# Mutating a minibinder against Drosophila SPT4

The target is transcription elongation factor SPT4 from Drosophila melanogaster.

Target sequence: MAFDAIPKDLRGLRACLVCSLVKSFDQFETDGCENCEEFLRMKNNKDNVYDHTSNNFDGIIALTTPTDSWVAKWQRLSRFTRGIYAISVSGTLPQSTLRDMKNRGIVYKSRDRSQR

Starting binder sequence: RVVEDREELRRRLENPRRLIVIAGAITAAELRSPYFQRILPFLREIAPGPTVAIEMNGERARILGRVTAADARRVIRELQ

The two are predicted to dock like this:
Amino acid sequence: MAFDAIPKDLRGLRACLVCSLVKSFDQFETDGCENCEEFLRMKNNKDNVYDHTSNNFDGIIALTTPTDSWVAKWQRLSRFTRGIYAISVSGTLPQSTLRDMKNRGIVYKSRDRSQR
Amino acid sequence: RVVEDREELRRRLENPRRLIVIAGAITAAELRSPYFQRILPFLREIAPGPTVAIEMNGERARILGRVTAADARRVIRELQ
Repeated sequence: MAFDAIPKDLRGLRACLVCSLVKSFDQFETDGCENCEEFLRMKNNKDNVYDHTSNNFDGIIALTTPTDSWVAKWQRLSRFTRGIYAISVSGTLPQSTLRDMKNRGIVYKSRDRSQR
Repeated sequence: RVVEDREELRRRLENPRRLIVIAGAITAAELRSPYFQRILPFLREIAPGPTVAIEMNGERARILGRVTAADARRVIRELQ
């Protein structure tokens, strides 16, 4: 059950740069990113939380059933846990993180919609 | 009340500021679940005056203005 993936506090919210999951900084540090922990390794690592999430995001998707949702398919969320997701996330992943993801075969697509 | 389709939701996603989308299939049991009860207060607390969209079958969405948790629950119940 993914109750821990829902923000407990509206202050200090950040969005994962890879999957756009929204949680507080403390939640990312305590539990990691439920979708990306294998390669983003945020649990118990404040530097990774800061580097791999962004506080610059717009829009919210409250995702209840990822595998049965045309919105989730359209937003590329179908494989992720239920939770709160940002529609647009602005920020830059470290080059070392991008290189590691490429080596693992993980395709990174920006979720930044702030451009035209 | 405005009923919108996928293309209207798509247009709003290009400027997502103050937009909240409730996505996924929701049953009567889910409306009373601990998970959904956790989401409803969050909708009220994110920002004053959000546009709320609710996913509907057939690649459609119902787009609402400012809503309470009770209003959102009622609309979702109608989608069953």

Nothing here is measured in a lab: the structures are computed, and each effect is judged from the predicted interface.

## The binder's strands and the loop beside target Thr65

Design 1. The starting binder is the first template, meaning the best design so far. Its Ile54 lies in strand 3 and has no steady contact with the target. If I54V is made, would you call the result a stronger or weaker binder?

Prediction: Neither; it is comparable to before, and the template stays. Val54 makes no steady contact either, which may be why removing a methyl group matters little here.

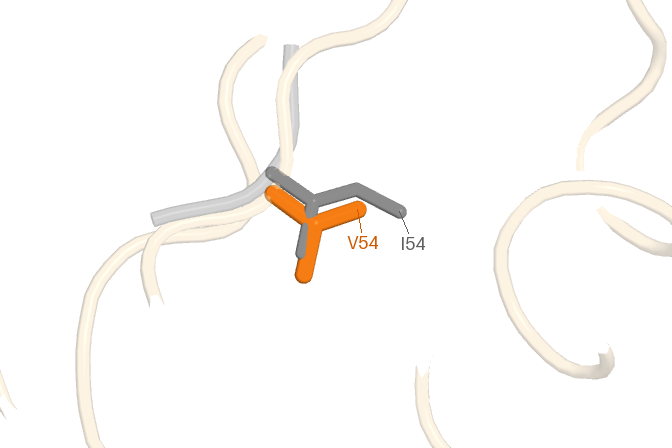
Close-up of I54V, with the old side chain gray and the new one orange; target residues, blue in other close-ups, are too distant to draw. Each close-up shows one of several predicted models, with close polar atoms joined by dashes; the text counts only contacts that most of the models share.

Design 2. In a binder loop, Ala25 hydrogen-bonds through its backbone to target Thr65, while Ile26 has no lasting partner. Do A25K and I26L together compromise binding relative to the template?

Prediction: No, they improve it, and this becomes the template. Lys25 keeps the hydrogen bond and rests against target Asp68, while Leu26 grazes target Thr64. A long, positive side chain plausibly suits the acidic neighbor, but neither mutation can be credited alone.

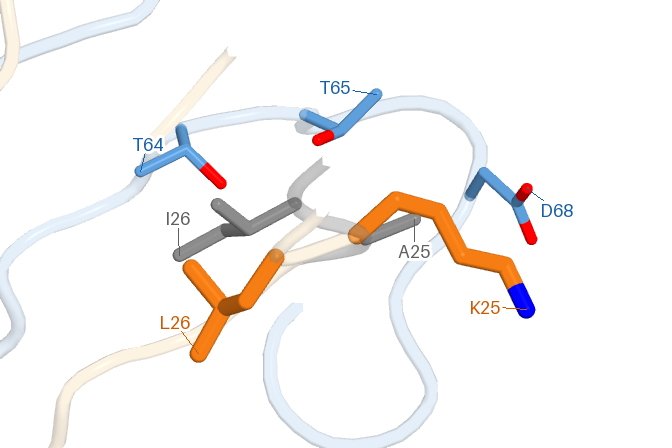
A25K and I26L with target Thr64, Thr65 and Asp68.

Design 3. Binder Leu19, in strand 2, pairs its backbone with that of target Ile60 and lays its side chain against target Ile87. Can you tell whether binding gets worse or better with L19S?

Prediction: Far worse, most likely. Ser19 keeps the backbone pairing but loses Ile87, and nearby binder Pro16 loses its contacts with target Asp58 and Gly59. Serine is probably too small and polar to cover this hydrophobic spot.

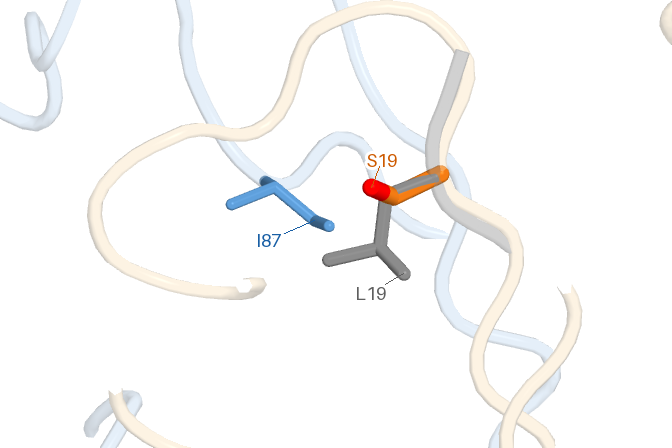
L19S with target Ile87.

Design 4. Binder Ala69 sits in helix 4, without a steady target contact. Does A69E help or hurt?

Prediction: Neither, so alanine stays. Glu69 also finds no partner on the target, which likely explains why the added charge is tolerated.

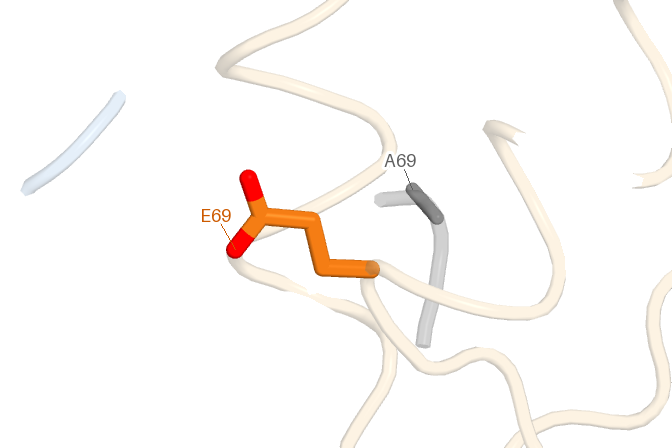
A69E, with the old binder laid onto the new pose and no target residue near enough to draw.

Design 5. Binder Glu59, in a loop, leans on target Trp70. Does the E59P variant bind more tightly than the template?

Prediction: No; binding is weaker. Pro59 only brushes Trp70. Binder Met56 loses its backbone hydrogen bond to that tryptophan, although binder Glu55 and Gly58 gain bonds to it. Proline's constrained backbone may reshape the loop into a poorer fit.

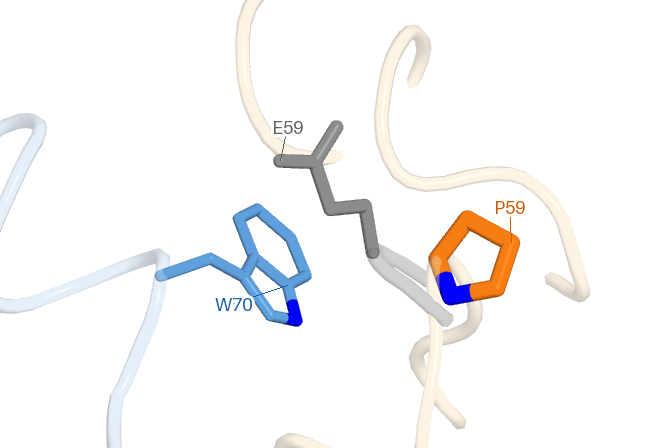
E59P with target Trp70.

Design 6. Binder Lys25 bonds through its backbone to target Thr65 and touches target Asp68; binder Leu64, in strand 4, has no steady contact. If K25R and L64F are made, would you expect a stronger or weaker binder?

Prediction: Neither, and the pair is not kept. Arg25 preserves both contacts and adds a salt bridge to Asp68, while Phe64 stays off the target. Arginine and lysine may serve similarly here, so an extra modelled salt bridge need not bring a gain.

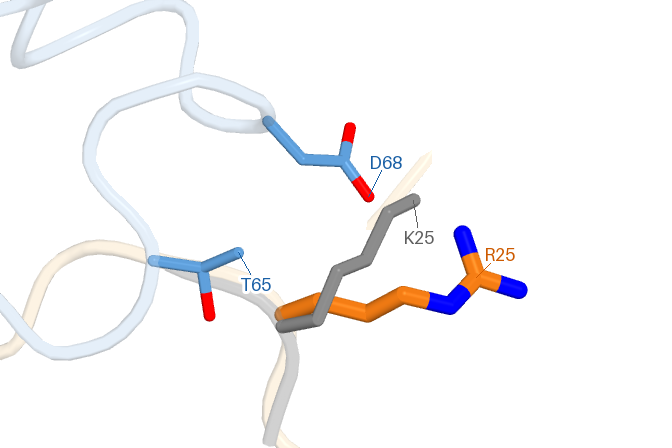
K25R with target Thr65 and Asp68.

Design 7. Binder Leu19 pairs with target Ile60 and covers target Ile87, while binder Glu59 lies against target Trp70. Does combining L19R with E59L compromise binding?

Prediction: Yes, severely. The binder cannot be placed reliably on the target, so there are no new contacts to interpret. A charge beside hydrophobic Ile87 is a reasonable suspect, given L19S, but E59L may contribute too.

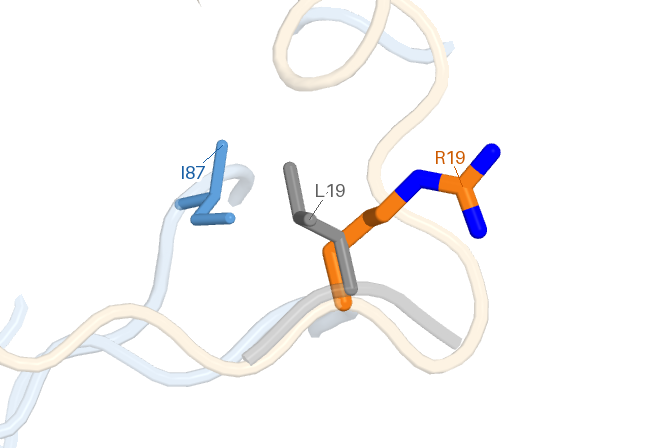
L19R with target Ile87.

## The helices facing target Arg82 and Leu10

Design 8. Binder Glu30, in helix 2, touches target Thr64 and forms a salt bridge with target Arg82. Does binding get worse or better with E30T?

Prediction: Most likely neither, and the template is unchanged. Thr30 still meets Thr64 but gives up the salt bridge. That ion pair seems dispensable, perhaps because water competes well for both charges.

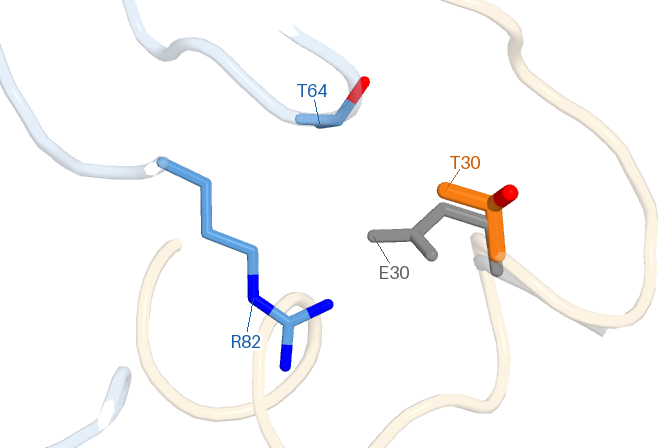
E30T with target Thr64 and Arg82.

Design 9. Binder Glu45, in helix 3, rests on target Leu10. Does E45Q help or hurt?

Prediction: It helps slightly, and joins the template. Gln45 keeps the Leu10 contact, reaches target Asp9, and hydrogen-bonds to the backbone of target Lys8 and Leu10. The likely advantage is that an amide can donate hydrogen bonds, which a carboxylate cannot, and brings no negative charge near Asp9.

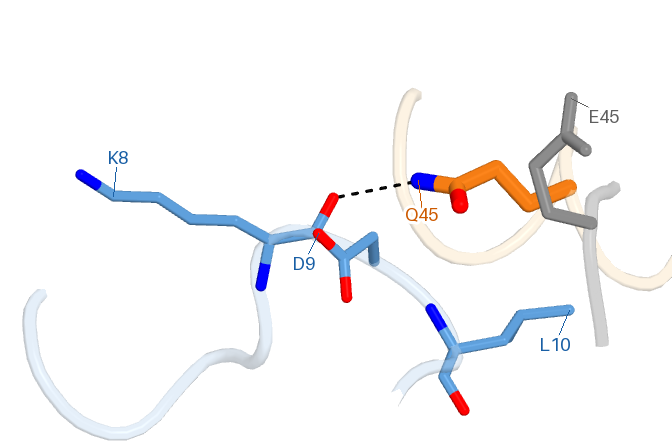
E45Q with target Lys8, Asp9 and Leu10.

## The strands near target Trp70 and Ile87

Design 10. Binder Glu55, in strand 3, nestles against target Ser69, Trp70 and Val71, hydrogen-bonding to Ser69 and to the Trp70 backbone. Does the E55Y variant bind more tightly than the template?

Prediction: No; binding is much weaker. Tyr55 still touches Trp70 and Val71, but the hydrogen bonds are gone. A carboxylate is well suited to the free backbone NH groups at the start of a helix, where Trp70 sits, and a bulky ring probably cannot take over that role.

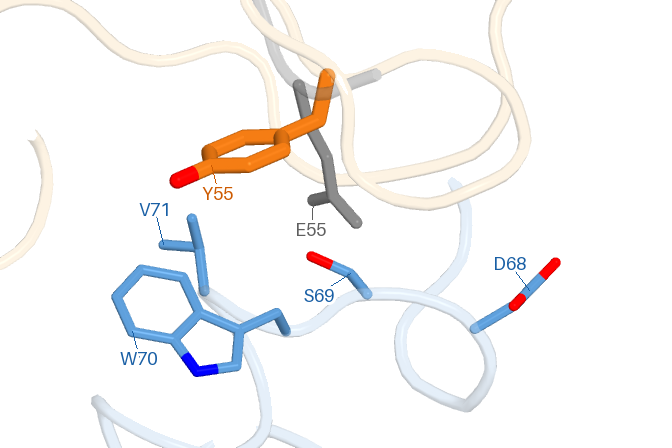
E55Y with target Asp68, Ser69, Trp70 and Val71.

Design 11. Binder Leu19 meets target Ile60 with its backbone and target Ile87 with its side chain. If L19Y is made, would you call the result stronger or weaker?

Prediction: Weaker. Tyr19 holds the backbone pairing but, like serine, loses Ile87. Since a smaller and a larger residue both miss this contact, leucine's branched, nonpolar shape appears to matter more than bulk.

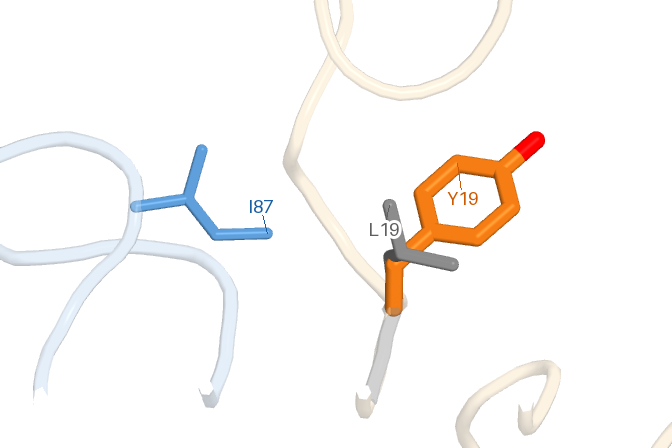
L19Y with target Ile87.

Design 12. The template now carries A25K, I26L and E45Q, and its Ile54 still has no steady target contact. Does I54V compromise binding in this setting?

Prediction: No, it is an improvement, and becomes the template. Val54 makes no steady contact, so the contacts do not explain the gain. The same mutation is neutral in design 1, suggesting either a dependence on the surrounding sequence or variation between predictions.

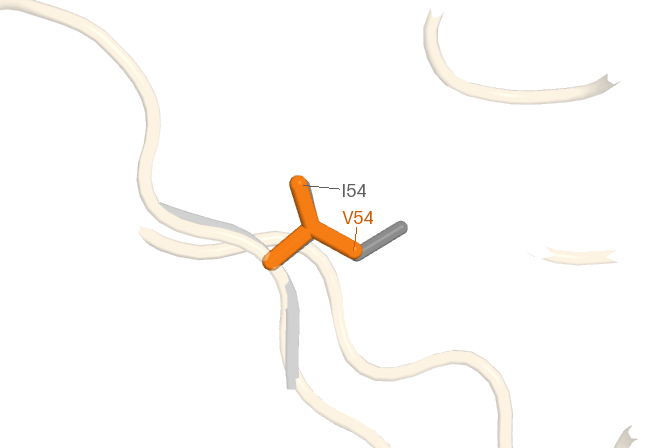
I54V, with no target residue close enough to draw.

## Target Trp70 and the two ends of the target chain

Design 13. Binder Gln45 bonds to the backbone of target Lys8 and touches target Asp9 and Leu10. Binder Arg60, in strand 4, bonds through its backbone to target Trp70. Can you tell whether binding gets worse or better with Q45A and R60D?

Prediction: Worse, most likely. Ala45 retains only Leu10, while Asp60 keeps the backbone bond. Losing the glutamine's contacts is a plausible cause, though the charge reversal at position 60 cannot be ruled out.

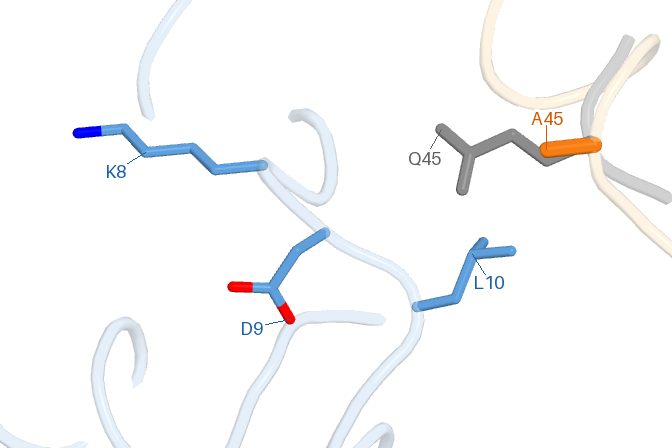
Q45A with target Lys8, Asp9 and Leu10.

Design 14. Binder Met56, in strand 3, makes a backbone hydrogen bond to target Trp70, which binder Ala61, in strand 4, only just reaches. Do M56R and A61V together help or hurt?

Prediction: They hurt badly. Neither Arg56 nor Val61 keeps a steady target contact. The new charge, the added branching or both may displace the backbone around Trp70; even a backbone bond depends on side chains holding the fold in place.

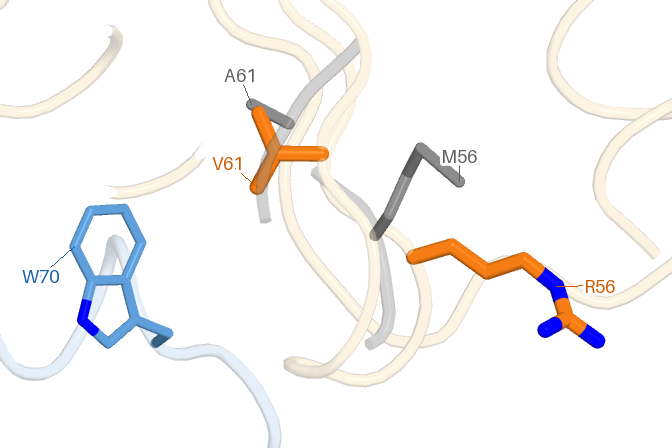
M56R and A61V with target Trp70.

Design 15. Binder Glu14, in helix 1, forms a salt bridge with target Arg113. Does the E14W variant hold the target more tightly than the template does?

Prediction: No; binding is weaker. Trp14 loses the salt bridge and instead lies against target Arg116, hydrogen-bonding to its backbone. An acidic residue may suit the target's arginine-rich tail better than a large aromatic one, although contacts with target Thr64 and Thr65 are also lost elsewhere.

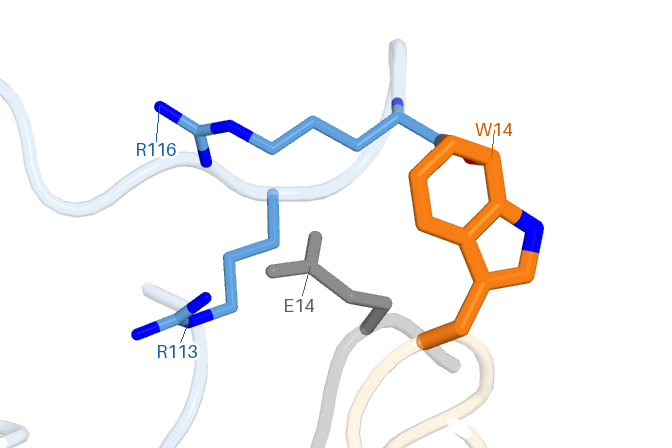
E14W with target Arg113 and Arg116.

Design 16. Binder Tyr35, in helix 3, fits among target Ile6, Thr64 and Arg82 and hydrogen-bonds to the backbone of target Leu63 and Gly83. Binder Gln45 engages target Lys8, Asp9 and Leu10. Would Y35D with Q45H give a stronger or weaker binder?

Prediction: Much weaker. Asp35 touches only target Ala2 and Ile6, without the tyrosine's hydrogen bonds. His45 touches Leu10 and bonds to its backbone, but lets go of Lys8 and Asp9. Aspartate probably lacks the reach and surface to replace tyrosine, though the two mutations' effects cannot be separated.

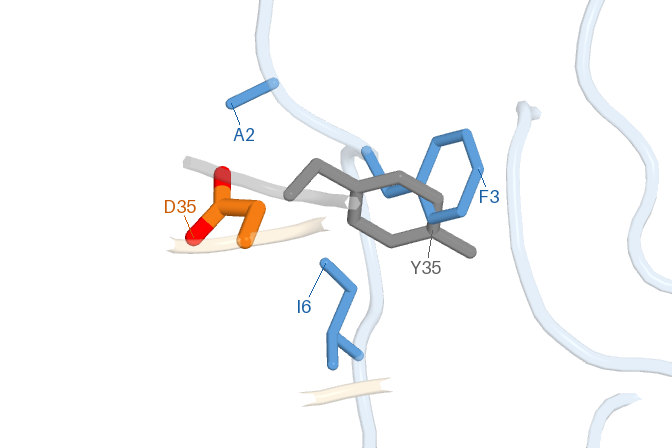
Y35D with target Ala2, Phe3 and Ile6, the old binder laid onto the new pose.

## The paired strands and their flanks

Design 17. Binder Ile20, in strand 2, contacts target Ile60. Binder Phe42, in helix 3, sits among target Pro7, Leu10, Leu13 and Ile84. Do I20V and F42V compromise binding relative to the template?

Prediction: Yes, greatly. Val20 still touches Ile60, whereas Val42 reaches only Pro7. An underfilled hydrophobic pocket is the likeliest explanation, but F42V is not tested alone.

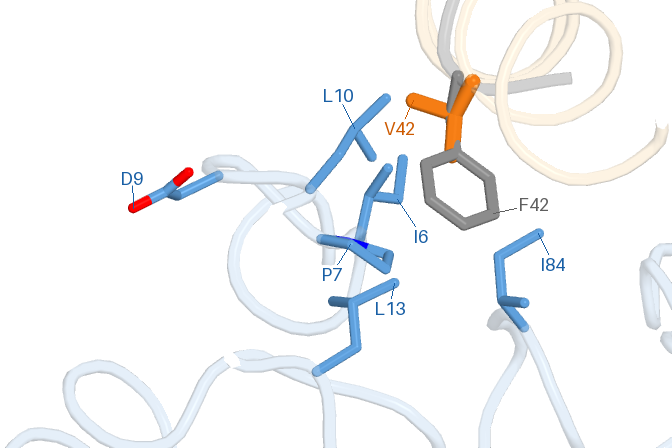
F42V with target Ile6, Pro7, Asp9, Leu10, Leu13 and Ile84.

Design 18. Binder Val21, in strand 2, pairs its backbone with target Ile60 and Ala62 and touches target Val71. Does binding get worse or better with V21I?

Prediction: Most likely neither, so valine stays. Ile21 keeps those contacts and adds target Ile61 and Ile87, while binder Glu59 and Arg60 lose hold of target Trp70. There seems to be room for another methyl group, with gains and losses perhaps cancelling.

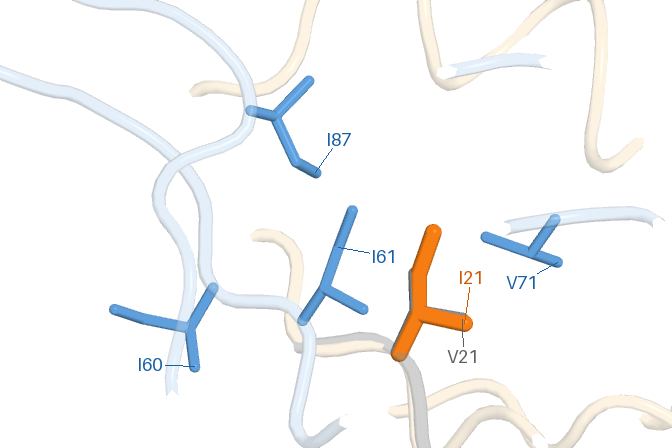
V21I with target Ile60, Ile61, Val71 and Ile87.

Design 19. Binder Leu19 pairs with target Ile60 and presses on target Ile87; binder Lys25 touches target Thr65 and makes a backbone hydrogen bond to it. Do L19W and K25L help or hurt?

Prediction: They hurt a great deal. The backbone bonds survive, but Trp19 loses Ile87 and Leu25 no longer lies against Thr65. A poorly fitting ring would agree with the other substitutions at position 19, although K25L may share the blame.

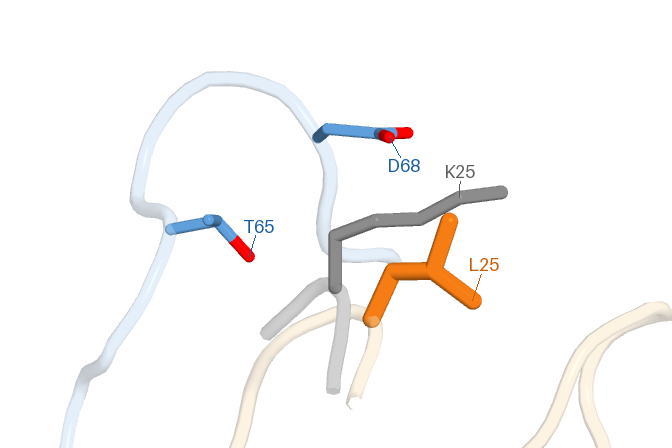
K25L with target Thr65 and Asp68.

## The whole interface

The best binder overall is design 12, which carries A25K, I26L, E45Q and I54V. It is predicted to bind far better than the starting design, with moderate confidence in the modelled interface.

Final binder sequence: RVVEDREELRRRLENPRRLIVIAGKLTAAELRSPYFQRILPFLRQIAPGPTVAVEMNGERARILGRVTAADARRVIRELQ

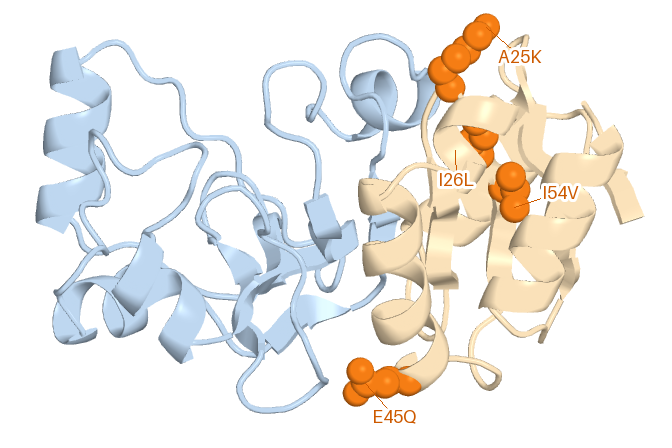
The final complex, with the target pale blue, the binder pale orange and the side chains that differ from the start as orange spheres.

The predictions favor a binder whose strand, through Leu19, Val21 and Ala23, pairs with the target backbone from Ile60 to Thr64. Backbone pairing alone appears insufficient. Binder position 19 does best with leucine against target Ile87, and every design with a small polar, charged or aromatic replacement fares worse. Position 21 accepts valine or isoleucine.

Around that strand, the predictions favor glutamate at binder position 55, hydrogen-bonding to target Ser69 and Trp70. Binder Gln45 is slightly preferred to glutamate beside target Lys8 to Leu10, and binder Glu14 is preferred to tryptophan near target Arg113. Paired mutations suggest, less directly, keeping binder Tyr35 for its ring and hydroxyl, Phe42 for its hydrophobic bulk, and Lys25 with Leu26 beside the target's Thr64 to Asp68 loop. Binder Val54 is favored in the final sequence, for no evident structural reason.

The changes to avoid, on these predictions, are shrinking the binder's aromatic anchors, trading the hydrogen bonds of Glu55 for bulk, and disturbing the segment that cradles target Trp70, as E59P and the M56R and A61V pair appear to do. Threonine at binder position 30 and glutamate at 69 are tolerated, with no expected gain in binding.